The target is an anti-sigma factor antagonist from Tissierellia, possibly a single domain of it, and the binder is a nanobody; both chains are numbered sequentially as shown.

Target sequence: MDVIKKDGIFYLSGEFDIFHAGNVESKIMEDYDKKSDLILDFSGVTFMDSTGLGILISMLKELEEDGNTILVKNATKRIKKVFEITELDKVFGIND

Starting nanobody, the first reference: DVQLQESGGGLVQAGGSLRLSCAASGSIDSLQFMGWWRQAPGKEREFVARIRSEDSFILADSVKGRFTISIDSAENTLALQMNRLKPEDTAVYYCFAVYGERYWGQGTQVTVSS

This is the structural model for those sequences.
């Protein structure tokens, strides 16, 4: 699972699961400027489990204290379904 | 596109109240949330409040107990009730909305005199 920041967007690739979620959170929060919305590009995310989703919710709660949010872009159909089943698609700005 | 129009700003004495409104127009079907930021002269922008629904809202610590945020989903109108105003509440107040992207209003001046 890799995290690359480019032009204010965090590009995620690989599996966002129990084995990787803590490292992903650490890398994102280390480079996040805390003054803008956190934009996550999910085009390279091939798998996500409840641990990965829990990390997103935890980060969202932290960002919302400062009036910012997390926006997930370019999720695949498979990953979009994970958000839709849990009714978090609108929370993270995922549209059809 | 989404357009945001603030109203209700003005001059008020310390201890007084003001009610700000923000009307959203345009593509309004998928509201994620709306809220308020403010910026005082010479200071960084400060988060004030945001609301997703009557049961899901956040207020900054600096305004808890004094400000109330509400939204009328039928009218897509956001309100900020500001009570017990202090000179340090003097700022330009910006409405924002998030609909897949973040949109900003033009700002409305609130001035609290001693």
């Amino acid at each position: 699972m890799d995290v690359i920041k480019k032009d204010g967007i965090f590009y995620l690739s690989g599996e966002f699961d129990i084995f990787h979620a803590g490292n992903v959170e650490s890398k994102i929060m280390e480079d996040y400027d805390k003054k803008s919305d956190l934009i996550l590009d999910f085009s390279g995310v091939t798998f996500m489990d409840s641990t990965g989703l829990g990390i997103l919710i935890s980060m969202l709660k932290e960002l919302e204290e400062d009036g910012n949010t997390i926006l997930v872009k370019n999720a695949t159909k498979r990953i979009k379904k994970v958000f839709e089943i849990t009714e978090l698609d609108k929370v993270f700005g995922i549209n059809d | 596109d989404v357009q945001l129009q603030e109203s209700g700003g003005g001059l008020v004495q310390a201890g007084g109240s003001l009610r700000l409104s923000c009307a959203a127009s345009g593509s309004i079907d998928s509201l994620q949330f709306m809220g308020w930021w403010r910026q005082a002269p010479g200071k960084e922008r400060e988060f004030v409040a945001r609301i997703r629904s009557e049961d899901s809202f956040i207020l900054a610590d600096s305004v808890k107990g004094r400000f109330t945020i509400s939204i009328d989903s039928a009218e897509n109108t956001l309100a900020l009730q500001m009570n017990r105003l202090k000179p340090e509440d003097t700022a330009v107040y910006y409405c924002f909305a998030v609909y897949g992207e973040r949109y900003w209003g033009q700002g409305t001046q609130v001035t609290v005199s001693s």

Structures and outcomes alike are computed from models, and no effect on binding described here has been tested by experiment.

The first candidate carries two replacements, p.Arg50His in CDR2 and p.Arg102Tyr in CDR3, and the pair is predicted to be strongly destabilizing for binding. In the reference, Arg50 forms a salt bridge with target Glu64, while Arg102 forms one with target Asp37 and also hydrogen-bonds through its side chain to the backbone of target Gly67. The candidate yields no reliable placement on the target, so its own contacts cannot be read. A likely reason is lost positive charge opposite two acidic residues, though the pair does not show which loss matters more. The reference stands.

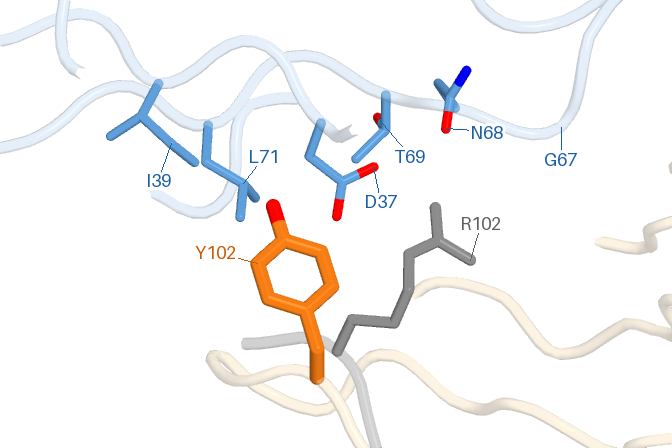
p.Arg102Tyr laid onto the reference's pose, with the old side chain in gray, the new one in orange and target residues, including Asp37 and Gly67, in blue. Here and below, any dashes link polar atoms that lie close in one sampled model; a bond that most other predictions lack is treated as absent in the text.

The next candidate changes one CDR2 residue, p.Ser53Asn. According to the structural model, this replacement leaves binding to the target essentially unaffected. Neither Ser53 nor Asn53 makes a lasting contact with the target, which fits the result: one small polar side chain replaces another away from the interface. The reference is kept.

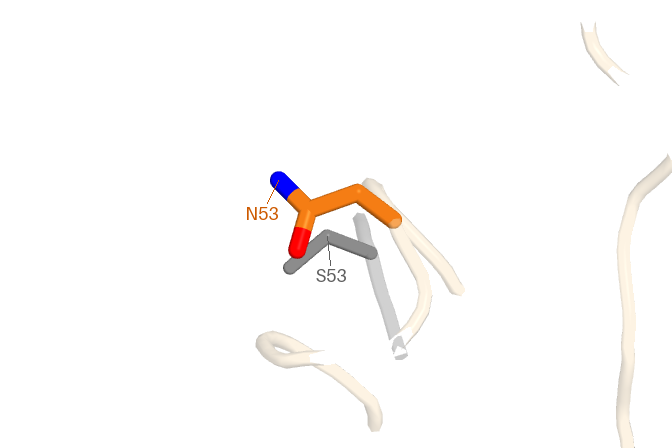
p.Ser53Asn in close-up, with no target residue near enough to be drawn.

The third candidate combines p.Arg50His with p.Gly100Ile in CDR3. Once both are in the sequence, affinity is predicted to be far lower. Arg50 supplies the salt bridge to target Glu64, and Gly100 offers a hydrogen bond from its own backbone to target Lys73. No dependable pose emerges for the candidate. The weakened charge at 50 and the bulky side chain at 100 could each contribute, but the pair cannot separate them. The reference is unchanged.

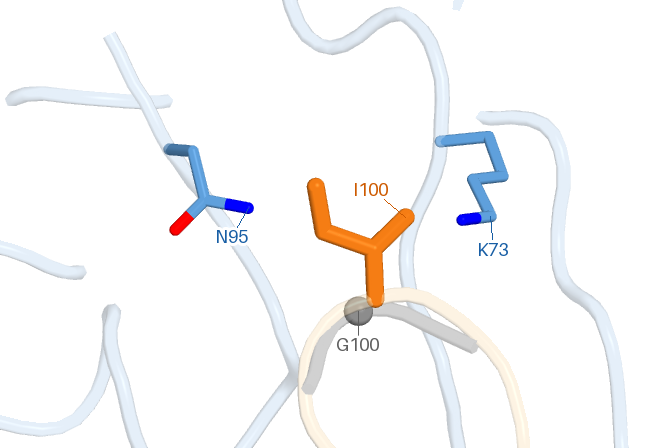
p.Gly100Ile laid onto the reference's pose, with target Lys73 and Asn95.

A single CDR1 replacement follows, p.Gln32Lys. Relative to the reference, it makes the nanobody a much poorer binder of the target, by prediction. The side chain of Gln32 hydrogen-bonds to the backbone of target Lys90; with Lys32 the model finds no convincing placement. One plausible reason is repulsion, since the replacement brings a positive charge close to a lysine of the target. The reference carries on.

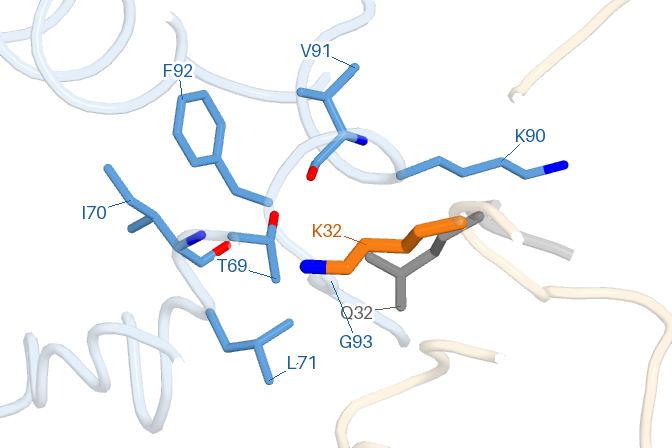
p.Gln32Lys laid onto the reference's pose, with target residues including Lys90, Val91 and Gly93.

Next comes p.Phe33Glu, also in CDR1. On this nanobody, the replacement is predicted to bind the target far more loosely. Phe33 rests its aromatic ring against target Thr69, and the model cannot settle the Glu33 version on the target. Putting a negative charge where a neutral side chain sat probably makes this contact region less favorable. The reference is retained.

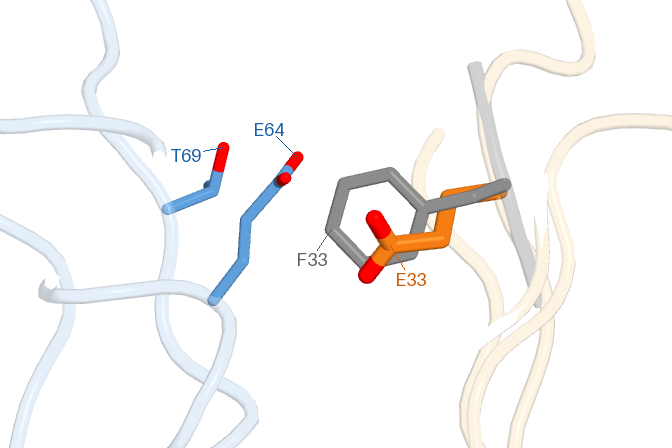
p.Phe33Glu laid onto the reference's pose, with target Glu64 and Thr69.

In CDR2, the next candidate tests p.Arg52Leu. With this replacement, the nanobody is modeled as holding the target much less firmly. Arg52, like Arg50, forms a salt bridge with target Glu64. Leucine has no charge to offer that glutamate, which is the likely reason, although the candidate's pose is too uncertain to show what replaces the contact. The reference does not change.

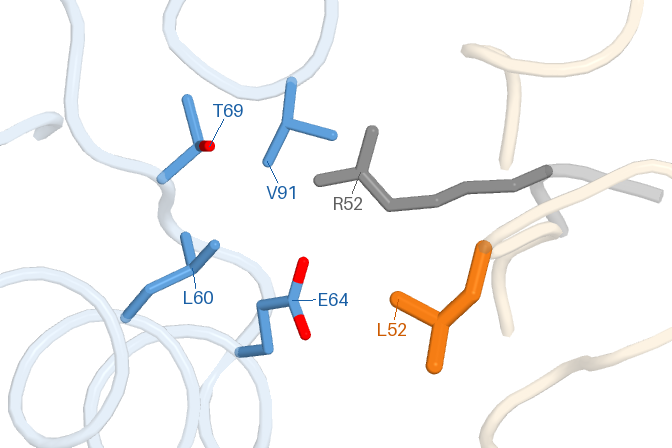
p.Arg52Leu laid onto the reference's pose, with target Leu60, Glu64, Thr69 and Val91.

The following candidate returns to CDR3 with p.Arg102His alone, a replacement predicted to be strongly destabilizing for binding. Arg102 pairs with target Asp37 and hydrogen-bonds to the backbone of target Gly67. Histidine is shorter and mostly uncharged at neutral pH, so it probably cannot stand in for arginine here; the model gives no trustworthy pose. The reference stays in place.

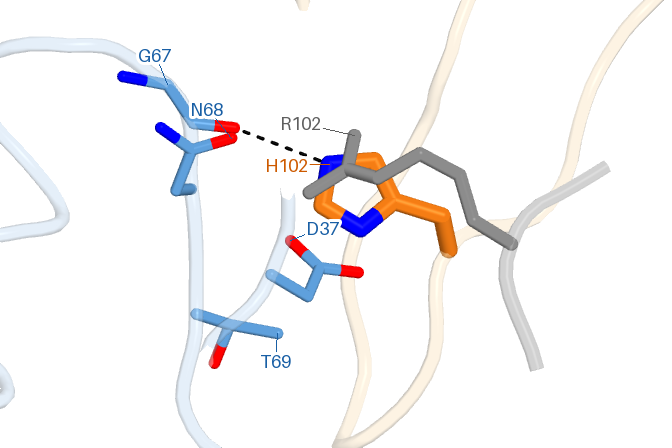
p.Arg102His in close-up, with target Asp37, Gly67, Asn68 and Thr69.

Another pair spans CDR2 and CDR3: p.Arg52Asn with p.Gly100Asp. According to the structural model, the two together decrease binding to the target, plainly but less drastically than a lost pose would suggest. Asn52 has no lasting target contact where Arg52 had its salt bridge to target Glu64. Asp100 keeps the backbone hydrogen bond to target Lys73, and Gln32 now packs against target Val91. The missing charge pair at 52 is the likeliest cost, but p.Gly100Asp is not tested alone. The reference holds.

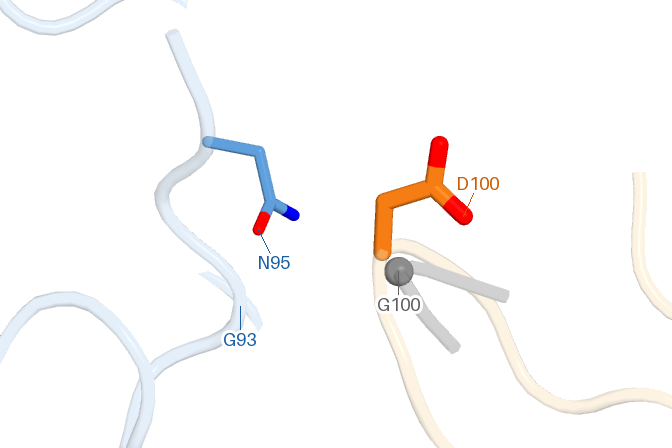
p.Gly100Asp in close-up, with target Gly93 and Asn95.

The next candidate joins p.Arg50His to p.Arg102Leu. Once both are present, affinity is predicted to be far lower. The reference arginines answer target Glu64 and target Asp37 respectively, and Leu102 brings no charge at all. With no usable pose, the inference rests on the lost charge, shared between the two positions. The reference is not replaced.

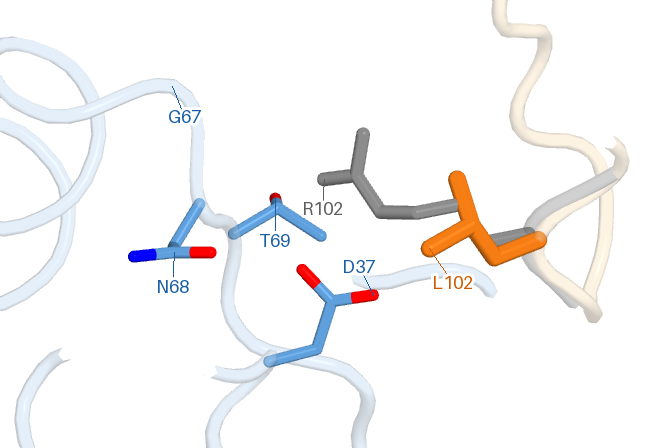
p.Arg102Leu laid onto the reference's pose, with target Asp37, Gly67, Asn68 and Thr69.

Now p.Arg102Tyr appears by itself. Relative to the reference, it makes the nanobody a much poorer predicted binder of the target. Here Arg50 is intact, so the replacement at 102 is enough to cause a large predicted loss. Tyrosine is polar and aromatic but cannot form the salt bridge to target Asp37, the probable reason; the new contacts remain unresolved. The reference persists.

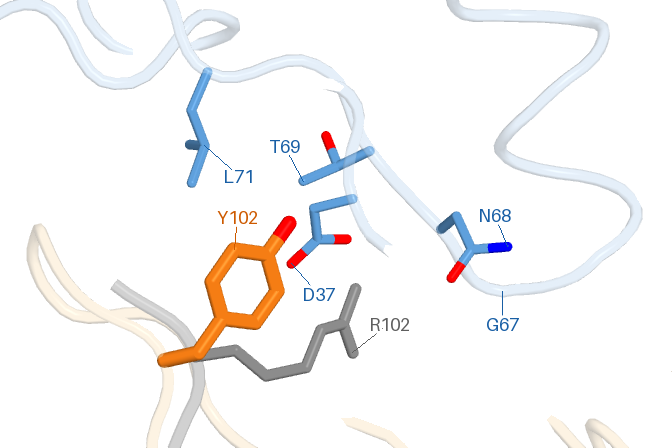
p.Arg102Tyr alone, laid onto the reference's pose, with target residues including Asp37, Gly67 and Thr69.

The next pair is p.Phe33Thr in CDR1 and p.Val98Ile in CDR3. On this nanobody, the two replacements are predicted to bind the target more tightly. Thr33 gives up the packing that Phe33 had on target Thr69, while Ile98 takes up packing on that same residue, where Val98 only grazed target Leu71. Arg52 also packs against target Val91, and Gln32 loses its hydrogen bond to the backbone of target Lys90. The larger aliphatic side chain at 98 may help, but the pair leaves credit undivided. This candidate becomes the reference.

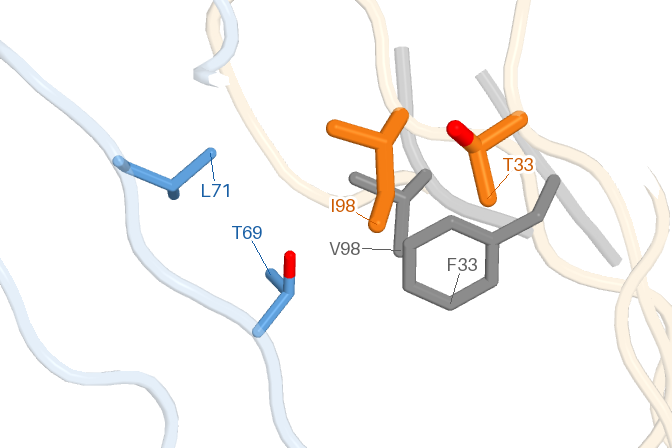
p.Val98Ile and p.Phe33Thr in close-up, with target Thr69 and Leu71.

From the new reference, a candidate combines p.Arg52Thr with p.Ile98Val. With them, the nanobody is predicted to hold the target less firmly. Thr52 still packs on target Glu64 but cannot form a salt bridge, and Arg50 loses its own bridge to that residue. Val98 continues to pack on target Thr69. Gln32 and Ile28 gain hydrogen bonds, to the backbone of target Val91 and, from Ile28's backbone, to target Lys90; Tyr99 loses its packing on target Asn95. Lost charge pairing probably outweighs the gains, with the share due to position 98 unclear. The reference remains.

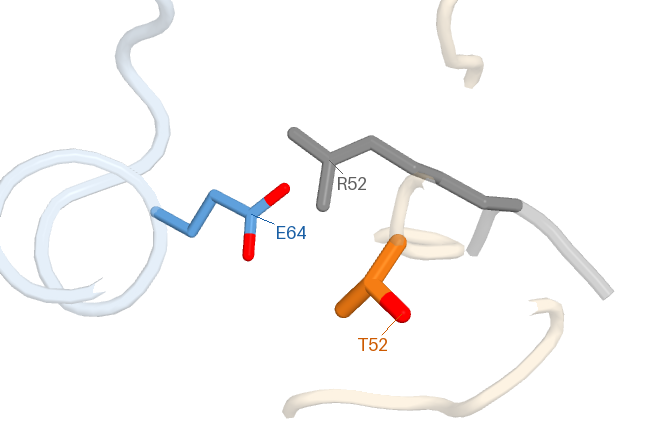
p.Arg52Thr in the candidate's pose, with the earlier binder laid onto it and target Glu64 shown.

Two CDR3 replacements come next, p.Ile98Thr and p.Glu101Asn, together predicted to be strongly destabilizing for binding. Ile98 packs on target Thr69, and Glu101 lies only loosely near target Leu71 and Lys73. The model offers no firm pose for the candidate. Threonine is more polar than isoleucine and asparagine lacks glutamate's charge, so either change could hurt; the pair does not say which. The reference is kept.

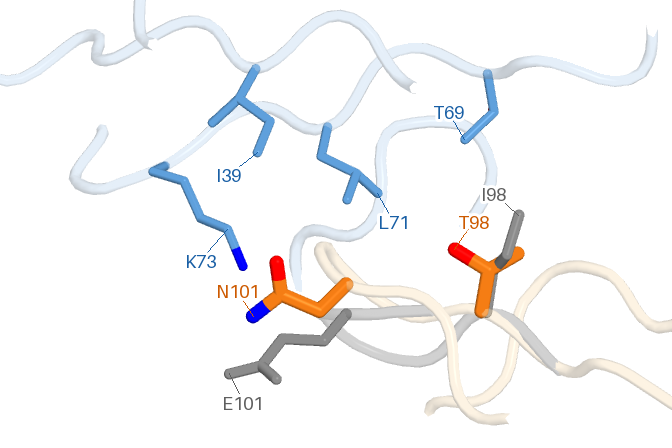
p.Ile98Thr and p.Glu101Asn laid onto the reference's pose, with target Ile39, Thr69, Leu71 and Lys73.

A CDR1 replacement follows, p.Leu31Gly. According to the structural model, it increases binding to the target. Leu31 has no lasting contact, and Gly31 merely brushes target Lys90. The clearer changes are next door: the backbone of Ser30 hydrogen-bonds to target Lys90, and Gln32 hydrogen-bonds to target Asn95. Removing a bulky side chain may let the loop settle closer. This candidate is the new reference.

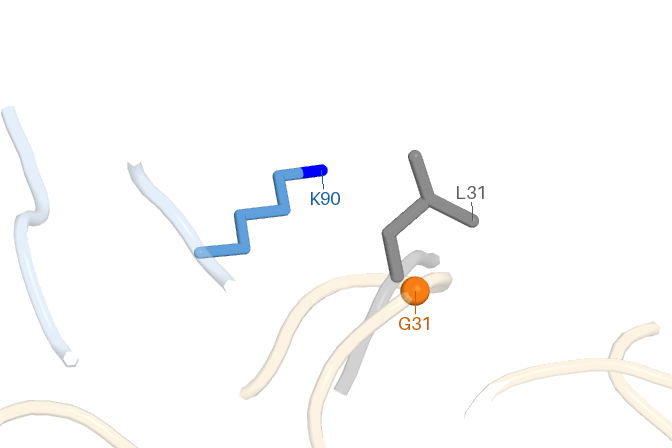
p.Leu31Gly in close-up, with target Lys90.

The next candidate has p.Ile98Val on its own. Once it is in the sequence, affinity is predicted to be lower. Val98 still packs on target Thr69, but Gln32 loses its hydrogen bond to target Asn95. Valine is slightly smaller than isoleucine, so a less complete fit is a reasonable inference, though the contacts do not explain the distant loss. The reference keeps Ile98.

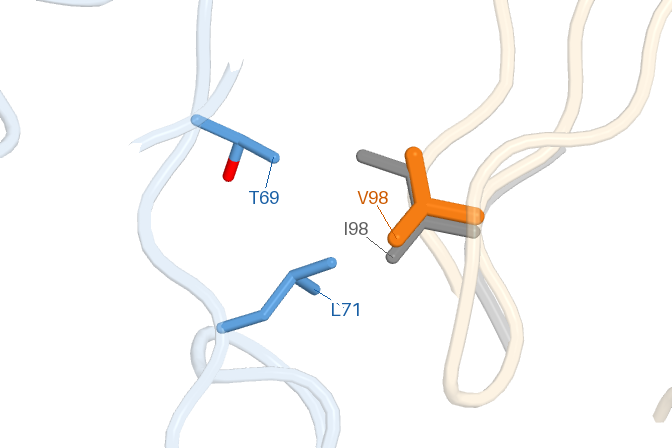
p.Ile98Val in close-up, with target Thr69 and Leu71.

Two glycines are then replaced together, p.Gly31Phe in CDR1 and p.Gly100Leu in CDR3. Relative to the reference, the pair makes the nanobody a much poorer predicted binder of the target. Gly31 only skims target Lys90, whereas the backbone of Gly100 hydrogen-bonds to target Lys73. No pose can be trusted for the candidate. Bulk at one or both positions is the probable problem, without a way to divide the blame. The reference is unaltered.

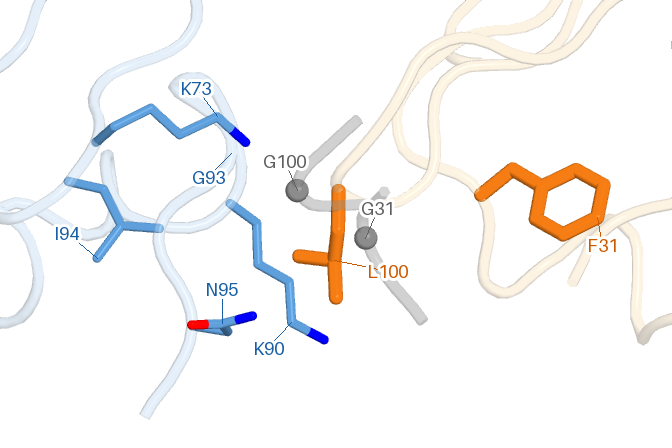
p.Gly100Leu and p.Gly31Phe in close-up, with target residues including Lys73, Lys90 and Asn95.

Neighboring CDR3 residues change next, p.Tyr99Arg and p.Gly100Ser. On this nanobody, the pair is predicted to bind the target more tightly. Arg99 touches target Leu71, Gly93 and Asn95 only lightly, in place of Tyr99's packing on target Asn95. Ser100 preserves the backbone hydrogen bond to target Lys73. Elsewhere, Glu101 gains a salt bridge with target Lys73 and Asp29 packs on target Lys90, while Ser30 loses its backbone bond there. The new opposite-charge pairing is a plausible source of the gain, but neither replacement is isolated. The pair enters the reference.

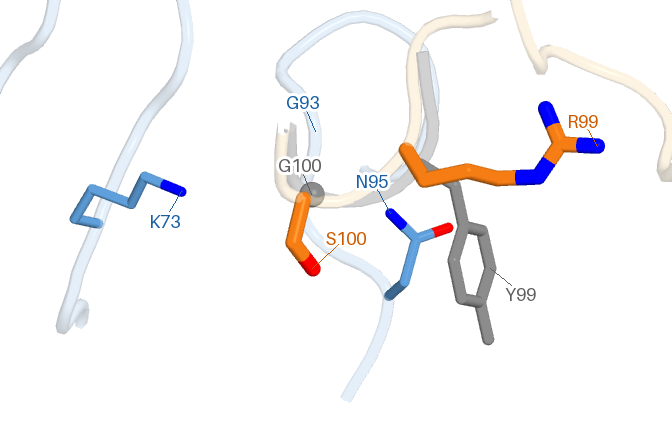
p.Gly100Ser and p.Tyr99Arg in close-up, with target Lys73, Gly93 and Asn95.

Another candidate pairs p.Arg50Ser in CDR2 with p.Arg102Trp in CDR3. With both, the nanobody is predicted to hold the target much less firmly. The arginines' salt bridges reach target Glu64 and target Asp37; neither serine nor tryptophan carries a charge to replace them. That loss is the likely cause, although the candidate has no dependable pose and the two effects stay entangled. The reference is left as it is.

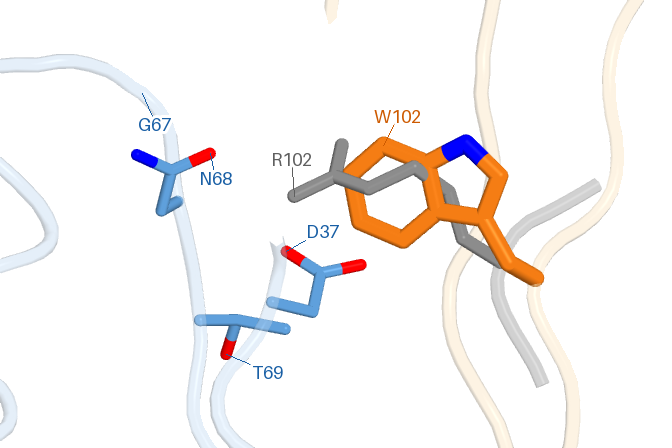
p.Arg102Trp laid onto the reference's pose, with target Asp37, Gly67, Asn68 and Thr69.

The best design overall is therefore the reference carrying p.Leu31Gly, p.Phe33Thr, p.Val98Ile, p.Tyr99Arg and p.Gly100Ser, predicted to bind far better than the starting nanobody.

Best design: DVQLQESGGGLVQAGGSLRLSCAASGSIDSGQTMGWWRQAPGKEREFVARIRSEDSFILADSVKGRFTISIDSAENTLALQMNRLKPEDTAVYYCFAIRSERYWGQGTQVTVSS

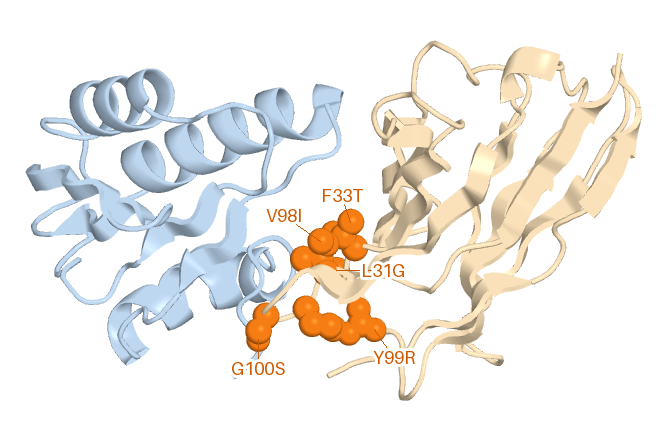
The whole complex, with the target in pale blue, the binder in pale orange and the side chains that differ from the start as orange spheres.

What this target wants from a binder, so far as the predictions show, is positive charge set against its acidic residues. They favor arginine at 102, facing target Asp37 and Gly67: tyrosine and histidine each fail there alone. They also favor arginine at 52, facing target Glu64, where leucine alone is costly and asparagine and threonine do poorly in pairs. Arg50 meets the same glutamate and seems worth keeping, but it is never changed alone. At 98, against target Thr69, isoleucine is favored over the smaller valine; threonine fares badly only alongside a change at 101.

Near target Lys90 and Asn95, the predictions favor neutral glutamine at 32 over lysine, and glycine at 31 over leucine. Position 33 tolerates threonine within a favorable pair, whereas glutamate is best avoided. At 100, serine belongs to a favorable pair and keeps the backbone bond to target Lys73, while isoleucine and leucine appear only in failing pairs, so bulk there is a risk rather than a proven fault. Glutamate at 101 is worth retaining for its modeled salt bridge to that lysine, and arginine at 99 is supported only together with Ser100. Position 53, away from the interface, accepts serine or asparagine equally and offers little to gain.